# Reshaping a nanobody against a RelE/StbE family toxin

A tryptophan sits in a short loop between a strand and a helix of the target, a RelE/StbE family addiction module toxin from Lactobacillales. Around it lie acidic side chains, glutamines and helical leucines, offering a nanobody both polar and nonpolar partners.

Target sequence: MNKPEFDWGVEFQSYLDSLNEKDLAKFLAVIQRIEVSGIQDSIRKERVKRLEKDLYEIRAQTNEHWLRGCYFQLRGNQYYITHGFSKKSNQTPEKRNSTSKNDSQANHRIA

Starting nanobody: QVQLVETGGGLVQPGGSLRLSCTASGYSFIAKGMNWVRQAPGKGLEWLSGINGNGSRTYYVDSVKGRFTISRDNAKNTLYLQMNSLQPDDTAVYFCARSRLWNPSEFSLDYWGQGTQVTVSS

All structures here were computed, and every effect on binding is a prediction rather than a measurement. Residues are numbered sequentially along each chain, without an antibody numbering scheme.

At the start, the binder's CDR1 loop (I30, A31, K32) lay against helical parts of the target. Its CDR2 contributed R57, and its CDR3 (L101, W102, N103) covered the stretch around target W8. Each variant was made from the running best, initially this starting design.

## 1. R57Q/L101K

Binder R57 formed a salt bridge with target E35 and a hydrogen bond to the F6 backbone, while binder L101 rested on target G9, V10 and Q13. Relative to the running best, R57Q/L101K made the predicted interaction far weaker. No reliable binding arrangement emerged. Removing a paired charge and placing a new one on a largely nonpolar patch could each have contributed.

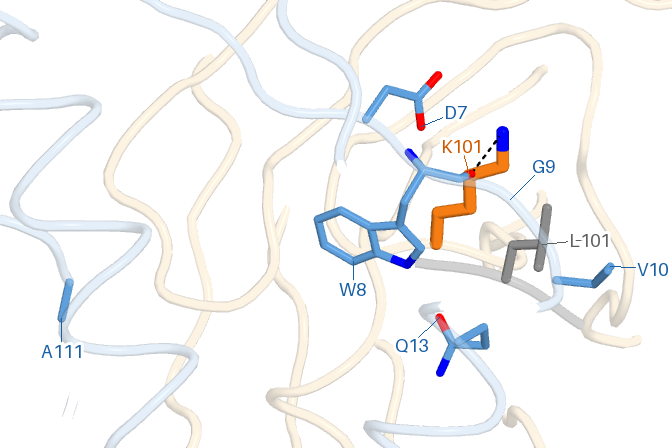
L101K near target G9, V10 and Q13, with the old side chain gray, the new one orange and target residues blue. Here and below, any dashes link polar atoms that lie close in one sampled model; the text counts only contacts that most of the models share.

## 2. A31H

Binder A31 touched target L24, and its backbone hydrogen-bonded to Q13. Our model suggested that A31H greatly hindered recognition of the target. The complex could not be placed with confidence, but an imidazole ring may be too bulky for a spot that held a methyl group.

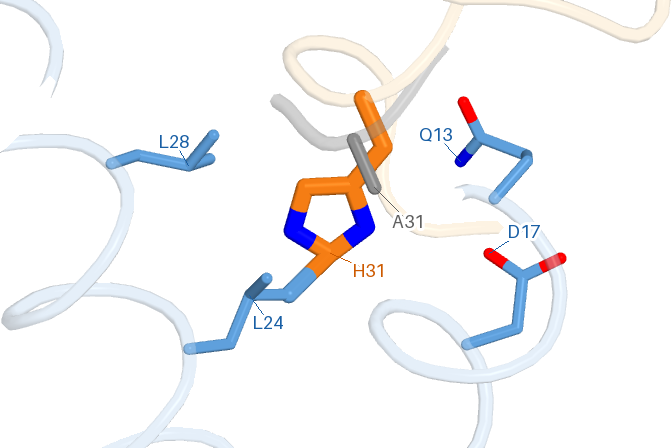
A31H beside target Q13, D17, L24 and L28.

## 3. I30L/A31I

Binder I30 leaned on target L28, next to A31 on target L24. When I30L/A31I was made, the binder was predicted to bind much worse. L30 still met L28, and I31 kept alanine's contacts while also reaching target D17 and L28. Extra contacts need not mean a better fit: the branched isoleucine may have crowded the site, though neither change was tested alone.

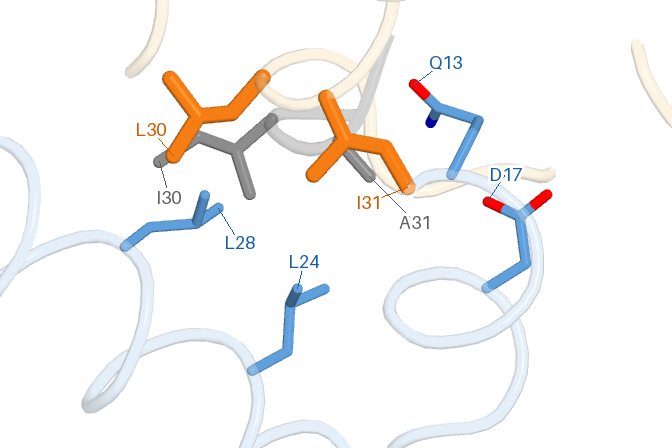
I30L/A31I with target Q13, D17, L24 and L28.

## 4. A31L/N103Y

Binder A31 sat by target Q13 and L24, and N103 in CDR3 hydrogen-bonded to target D7. With A31L/N103Y, the modelled binder appeared to bind far less tightly. Its position on the target was uncertain. Both side chains grew, so either might have obstructed a close approach.

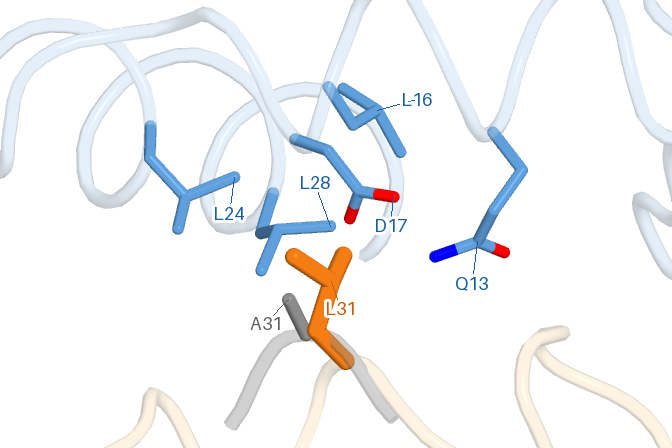
A31L among target Q13, L16, D17, L24 and L28.

## 5. A31M/N103M

Flexible methionines replaced the same binder residues, the alanine on target L24 and the asparagine bonded to D7. Compared with the running best, A31M/N103M made the computed interaction much weaker. M31 retained alanine's contacts and reached target L16, while M103 lay against D7 without a hydrogen bond. That lost bond, or bulk at position 31, could explain the drop.

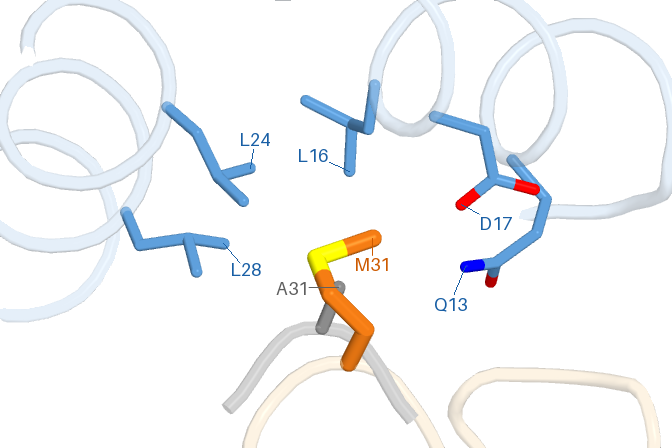
A31M near target Q13, L16 and L24.

## 6. A31M/R100G

This variant changed binder A31, on target L24, together with R100, a CDR3 residue that only grazed target V10 and Q13. The model suggested that A31M/R100G severely impaired recognition. M31 again reached L16, and G100 just brushed Q13. Crowding at position 31 remained plausible, although glycine might also have loosened CDR3.

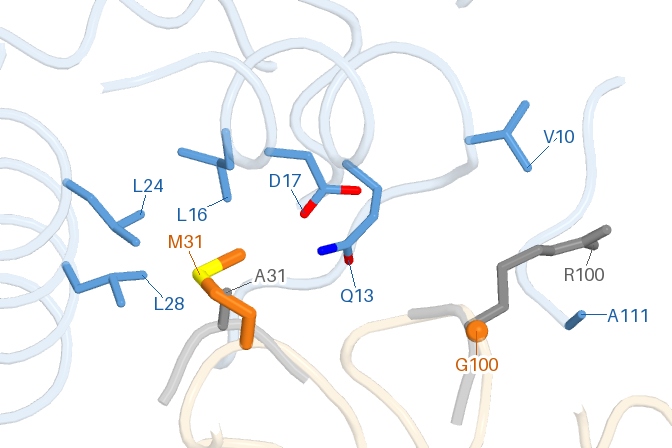
A31M/R100G with target V10, Q13, L16 and L24.

## 7. K32R/L101G

Binder K32 formed a salt bridge with target D17, and L101 covered target G9, V10 and Q13. Once K32R/L101G was made, the binder was expected to bind far worse. R32 preserved the salt bridge, whereas G101 kept only a faint contact with Q13. The lost leucine packing was the likelier cause, though this pair could not establish it.

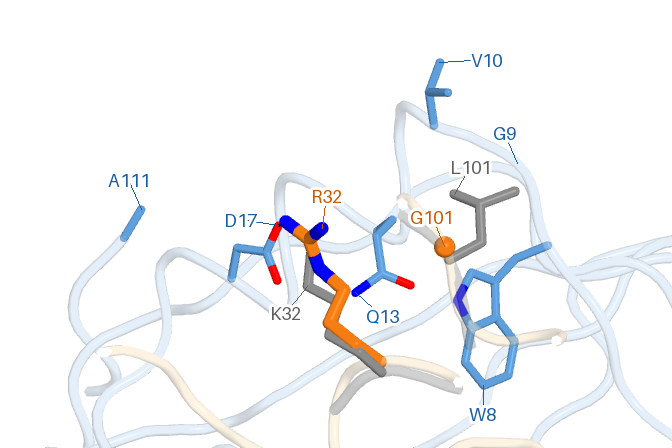
K32R/L101G with target G9, V10, Q13 and D17.

## 8. R100Q

Binder R100 lay at the fringe of the interface, scarcely reaching target V10 and Q13. With R100Q, the binder appeared in the model to bind about as tightly. Q100 skimmed Q13, suggesting that the positive charge had contributed little. The change was not carried forward.

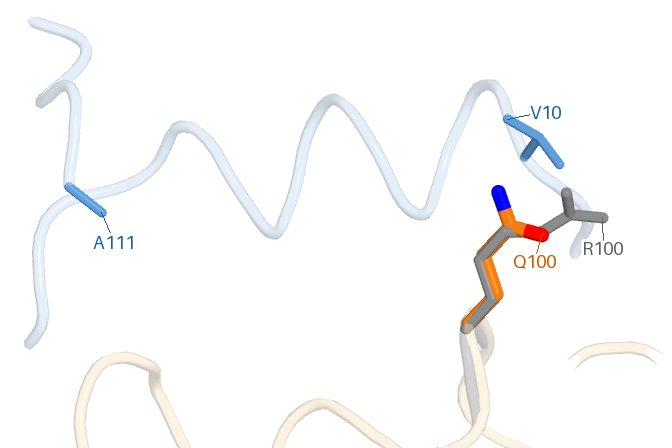
R100Q near target V10 and A111.

## 9. L101R

Arginine replaced the binder leucine lying across target G9, V10 and Q13. Relative to the running best, L101R made the predicted interaction far weaker. No trustworthy placement was found. Charged groups are costly to pull out of water, and none of these target residues offered an opposite charge, which probably mattered.

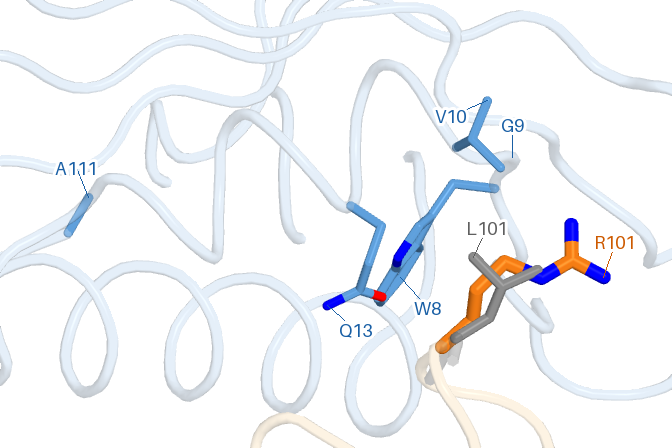
L101R beside target W8, G9, V10 and Q13.

## 10. L101K

Lysine was next tried alone at binder L101, over the same target patch. Our model suggested that L101K strongly hindered recognition. The bound geometry was again unresolved, consistent with a preference for a nonpolar side chain. This change thus sufficed for a large predicted loss without R57Q, and the starting design remained the running best.

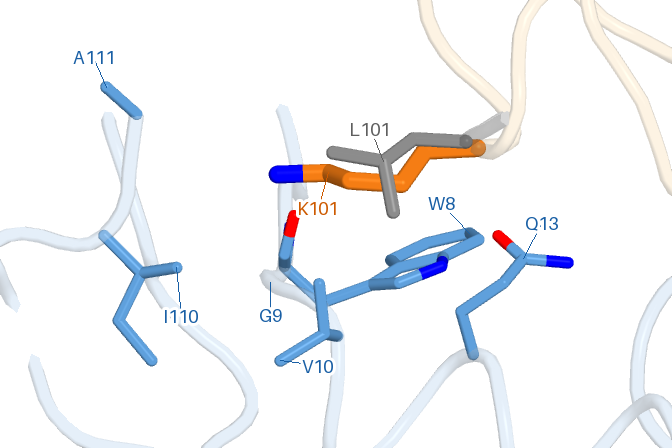
L101K laid onto the earlier design's pose, near target W8, G9, V10 and Q13.

## 11. K32Y

In CDR1, binder K32 paired its charge with target D17. When K32Y was made, the binder was predicted to bind better, and this became the running best. Y32 hydrogen-bonded to D17 and lay against both Q13 and D17, while binder I30 gained contacts with target L24 and A25. Tyrosine probably helped by keeping a polar link to the aspartate while adding a broad ring that settled CDR1 against the target.

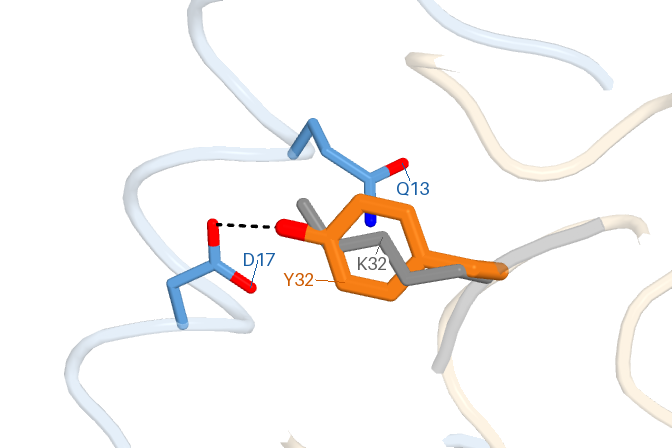
K32Y with target Q13 and D17.

## 12. W102F

Binder W102 nestled against target W8 and L28, its backbone hydrogen-bonded to Q13. With W102F added to the K32Y design, the modelled binder appeared to bind less tightly. F102 kept those contacts, but binder I30 lost touch with target A25. The smaller ring may have filled the space less completely.

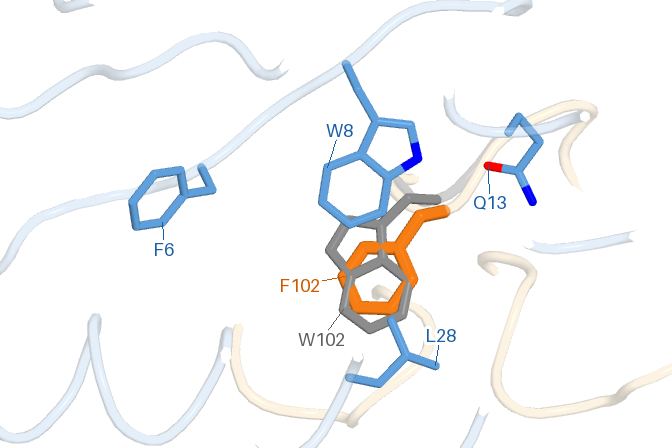
W102F among target F6, W8, Q13 and L28.

## 13. I30F

Binder I30 now spanned target L24, A25 and L28. Against the running best, I30F left the predicted interaction about as strong. F30 held the same contacts and extended to target E21, suggesting room for a larger nonpolar group but little reward for it. Isoleucine stayed.

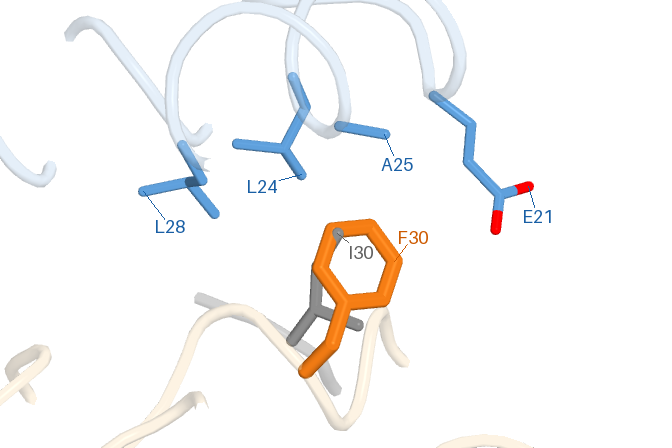
I30F beside target E21, L24, A25 and L28.

## 14. I30F/N103H

This variant changed binder I30, on that helical patch, along with N103, the partner of target D7. The model suggested that I30F/N103H greatly hindered recognition. F30 kept isoleucine's contacts, while H103 rested against D7 and hydrogen-bonded to the target's F6 backbone instead. Since I30F alone had been roughly neutral, histidine was the likely cause, perhaps through its bulk or the lost bond to D7.

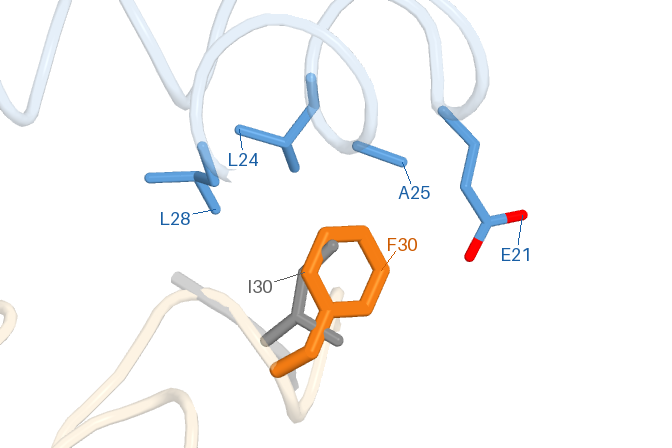
I30F, from the paired variant, with target E21, L24, A25 and L28.

## 15. L101N/W102F

Binder L101 covered target G9, V10 and Q13, and its neighbour W102 met target W8 and L28. Once L101N/W102F was made, the binder was expected to bind much worse. N101 shifted to W8, touching it and forming hydrogen bonds, and F102 kept tryptophan's contacts. Binder N103 gained a bond to the target's F6 backbone, while I30 lost target A25. The new polar links apparently could not replace leucine's packing, as the drop exceeded that for W102F alone.

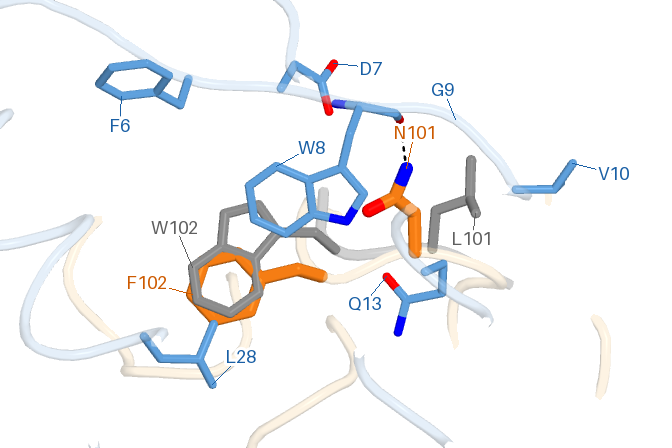
L101N/W102F with target W8, G9, V10, Q13 and L28.

## 16. L101G

Glycine removed the binder side chain that lay on target G9, V10 and Q13. With L101G, the binder appeared in the model to bind less tightly. G101 hardly reached Q13, and binder W102 lost its backbone hydrogen bond to that residue. Leucine may therefore both cover the patch and steady the neighbouring backbone.

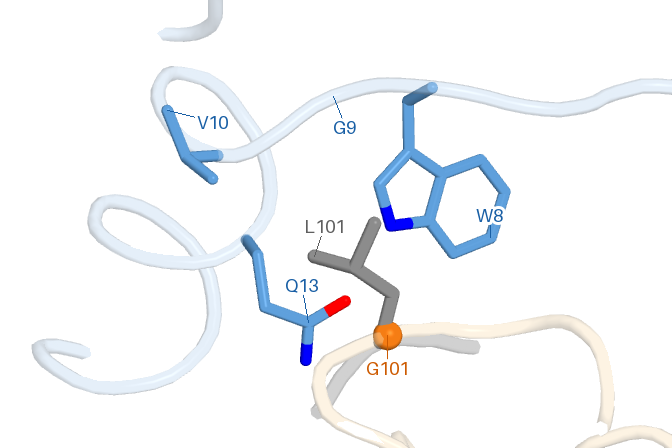
L101G near target W8, G9, V10 and Q13.

## 17. A31Y

Binder A31, now next to Y32, still touched target L24 and bonded to Q13. Relative to the running best, A31Y made the computed interaction far weaker. No dependable structure of the complex resulted, but the outcome matched every earlier variant that enlarged this residue, pointing to limited space.

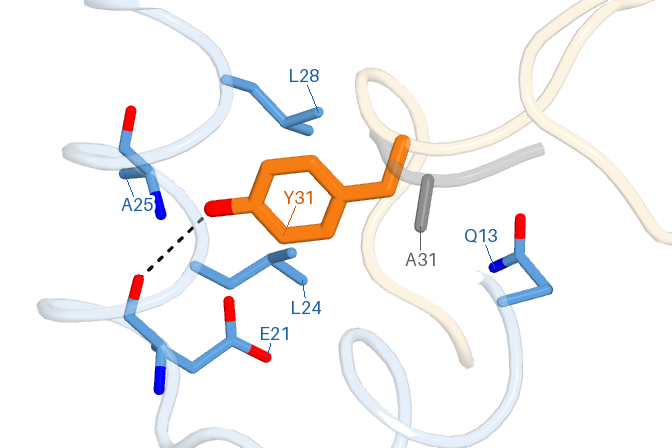
A31Y among target Q13, E21, L24, A25 and L28.

## 18. R57L

In the running best, binder R57 lay against target E5, formed a salt bridge with it and hydrogen-bonded to the F6 backbone. Our model suggested that R57L severely hindered recognition. The new contacts could not be assigned reliably. Leucine's side chain can form neither polar link, so CDR2 probably lost its anchor.

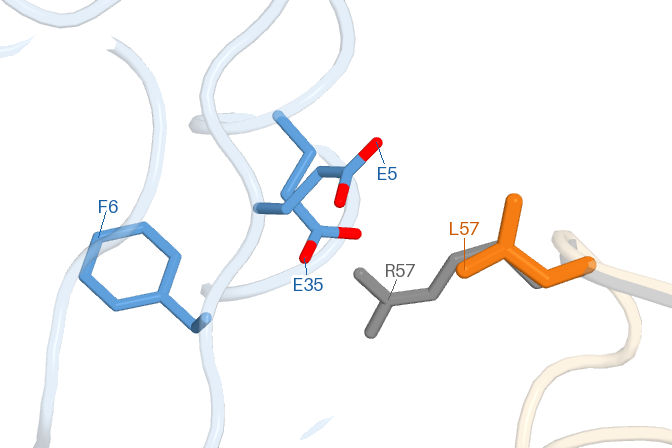
R57L with target E5, F6 and E35.

## 19. R100H/N103T

Binder R100 only brushed target Q13, while N103 hydrogen-bonded to target D7. When R100H/N103T was made, the binder was predicted to bind better, and both changes were kept. H100 lightly touched target V10 and Q13, and T103 preserved the bond to D7, as a compact hydroxyl-bearing side chain can. These nearly unchanged contacts did not explain the gain, and neither change could be credited alone.

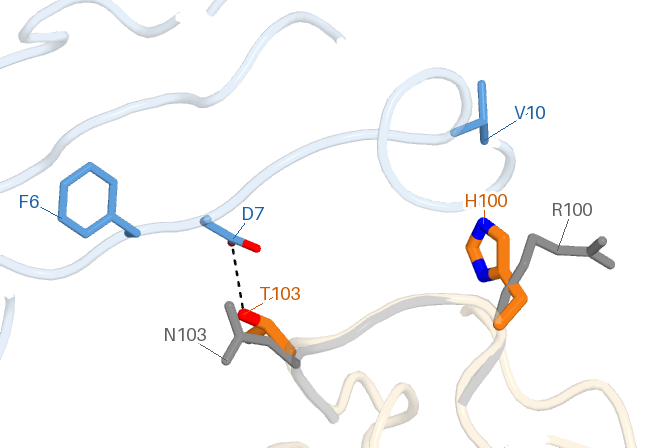
R100H/N103T near target F6, D7 and V10.

## What this target wants from a binder

The best design overall carried K32Y/R100H/N103T. It had a confidently modelled interface and was predicted to bind far better than the start.

Final nanobody: QVQLVETGGGLVQPGGSLRLSCTASGYSFIAYGMNWVRQAPGKGLEWLSGINGNGSRTYYVDSVKGRFTISRDNAKNTLYLQMNSLQPDDTAVYFCARSHLWTPSEFSLDYWGQGTQVTVSS

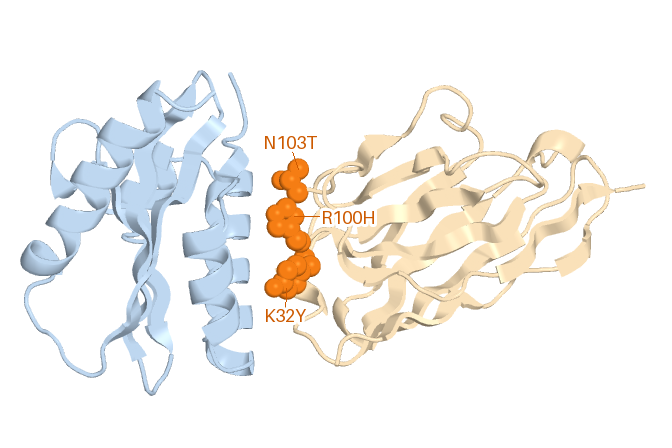
The whole final complex, with the target pale blue, the binder pale orange and the K32Y/R100H/N103T side chains as orange spheres.

The predictions favored a nonpolar core in the binder's CDR3, with leucine at 101 over target G9, V10 and Q13, and tryptophan at 102 against target W8 and L28. In CDR1, they favored a small alanine at 31 and tyrosine at 32, meeting target Q13 and D17. Position 30 accepted isoleucine or phenylalanine on target L24, A25 and L28.

Around that core, they favored polar links: arginine at binder position 57 for the target's F6 backbone and E5 or E35, and a compact hydrogen-bonding residue at 103, threonine or asparagine, for target D7. Binder position 100 made little contact and accommodated arginine, glutamine or, alongside T103, histidine.

The predictions argued against enlarging binder residue 31, putting a charged residue, a polar one or glycine at 101, shrinking W102, replacing R57, or giving up the bond to target D7 for a bulkier side chain at 103.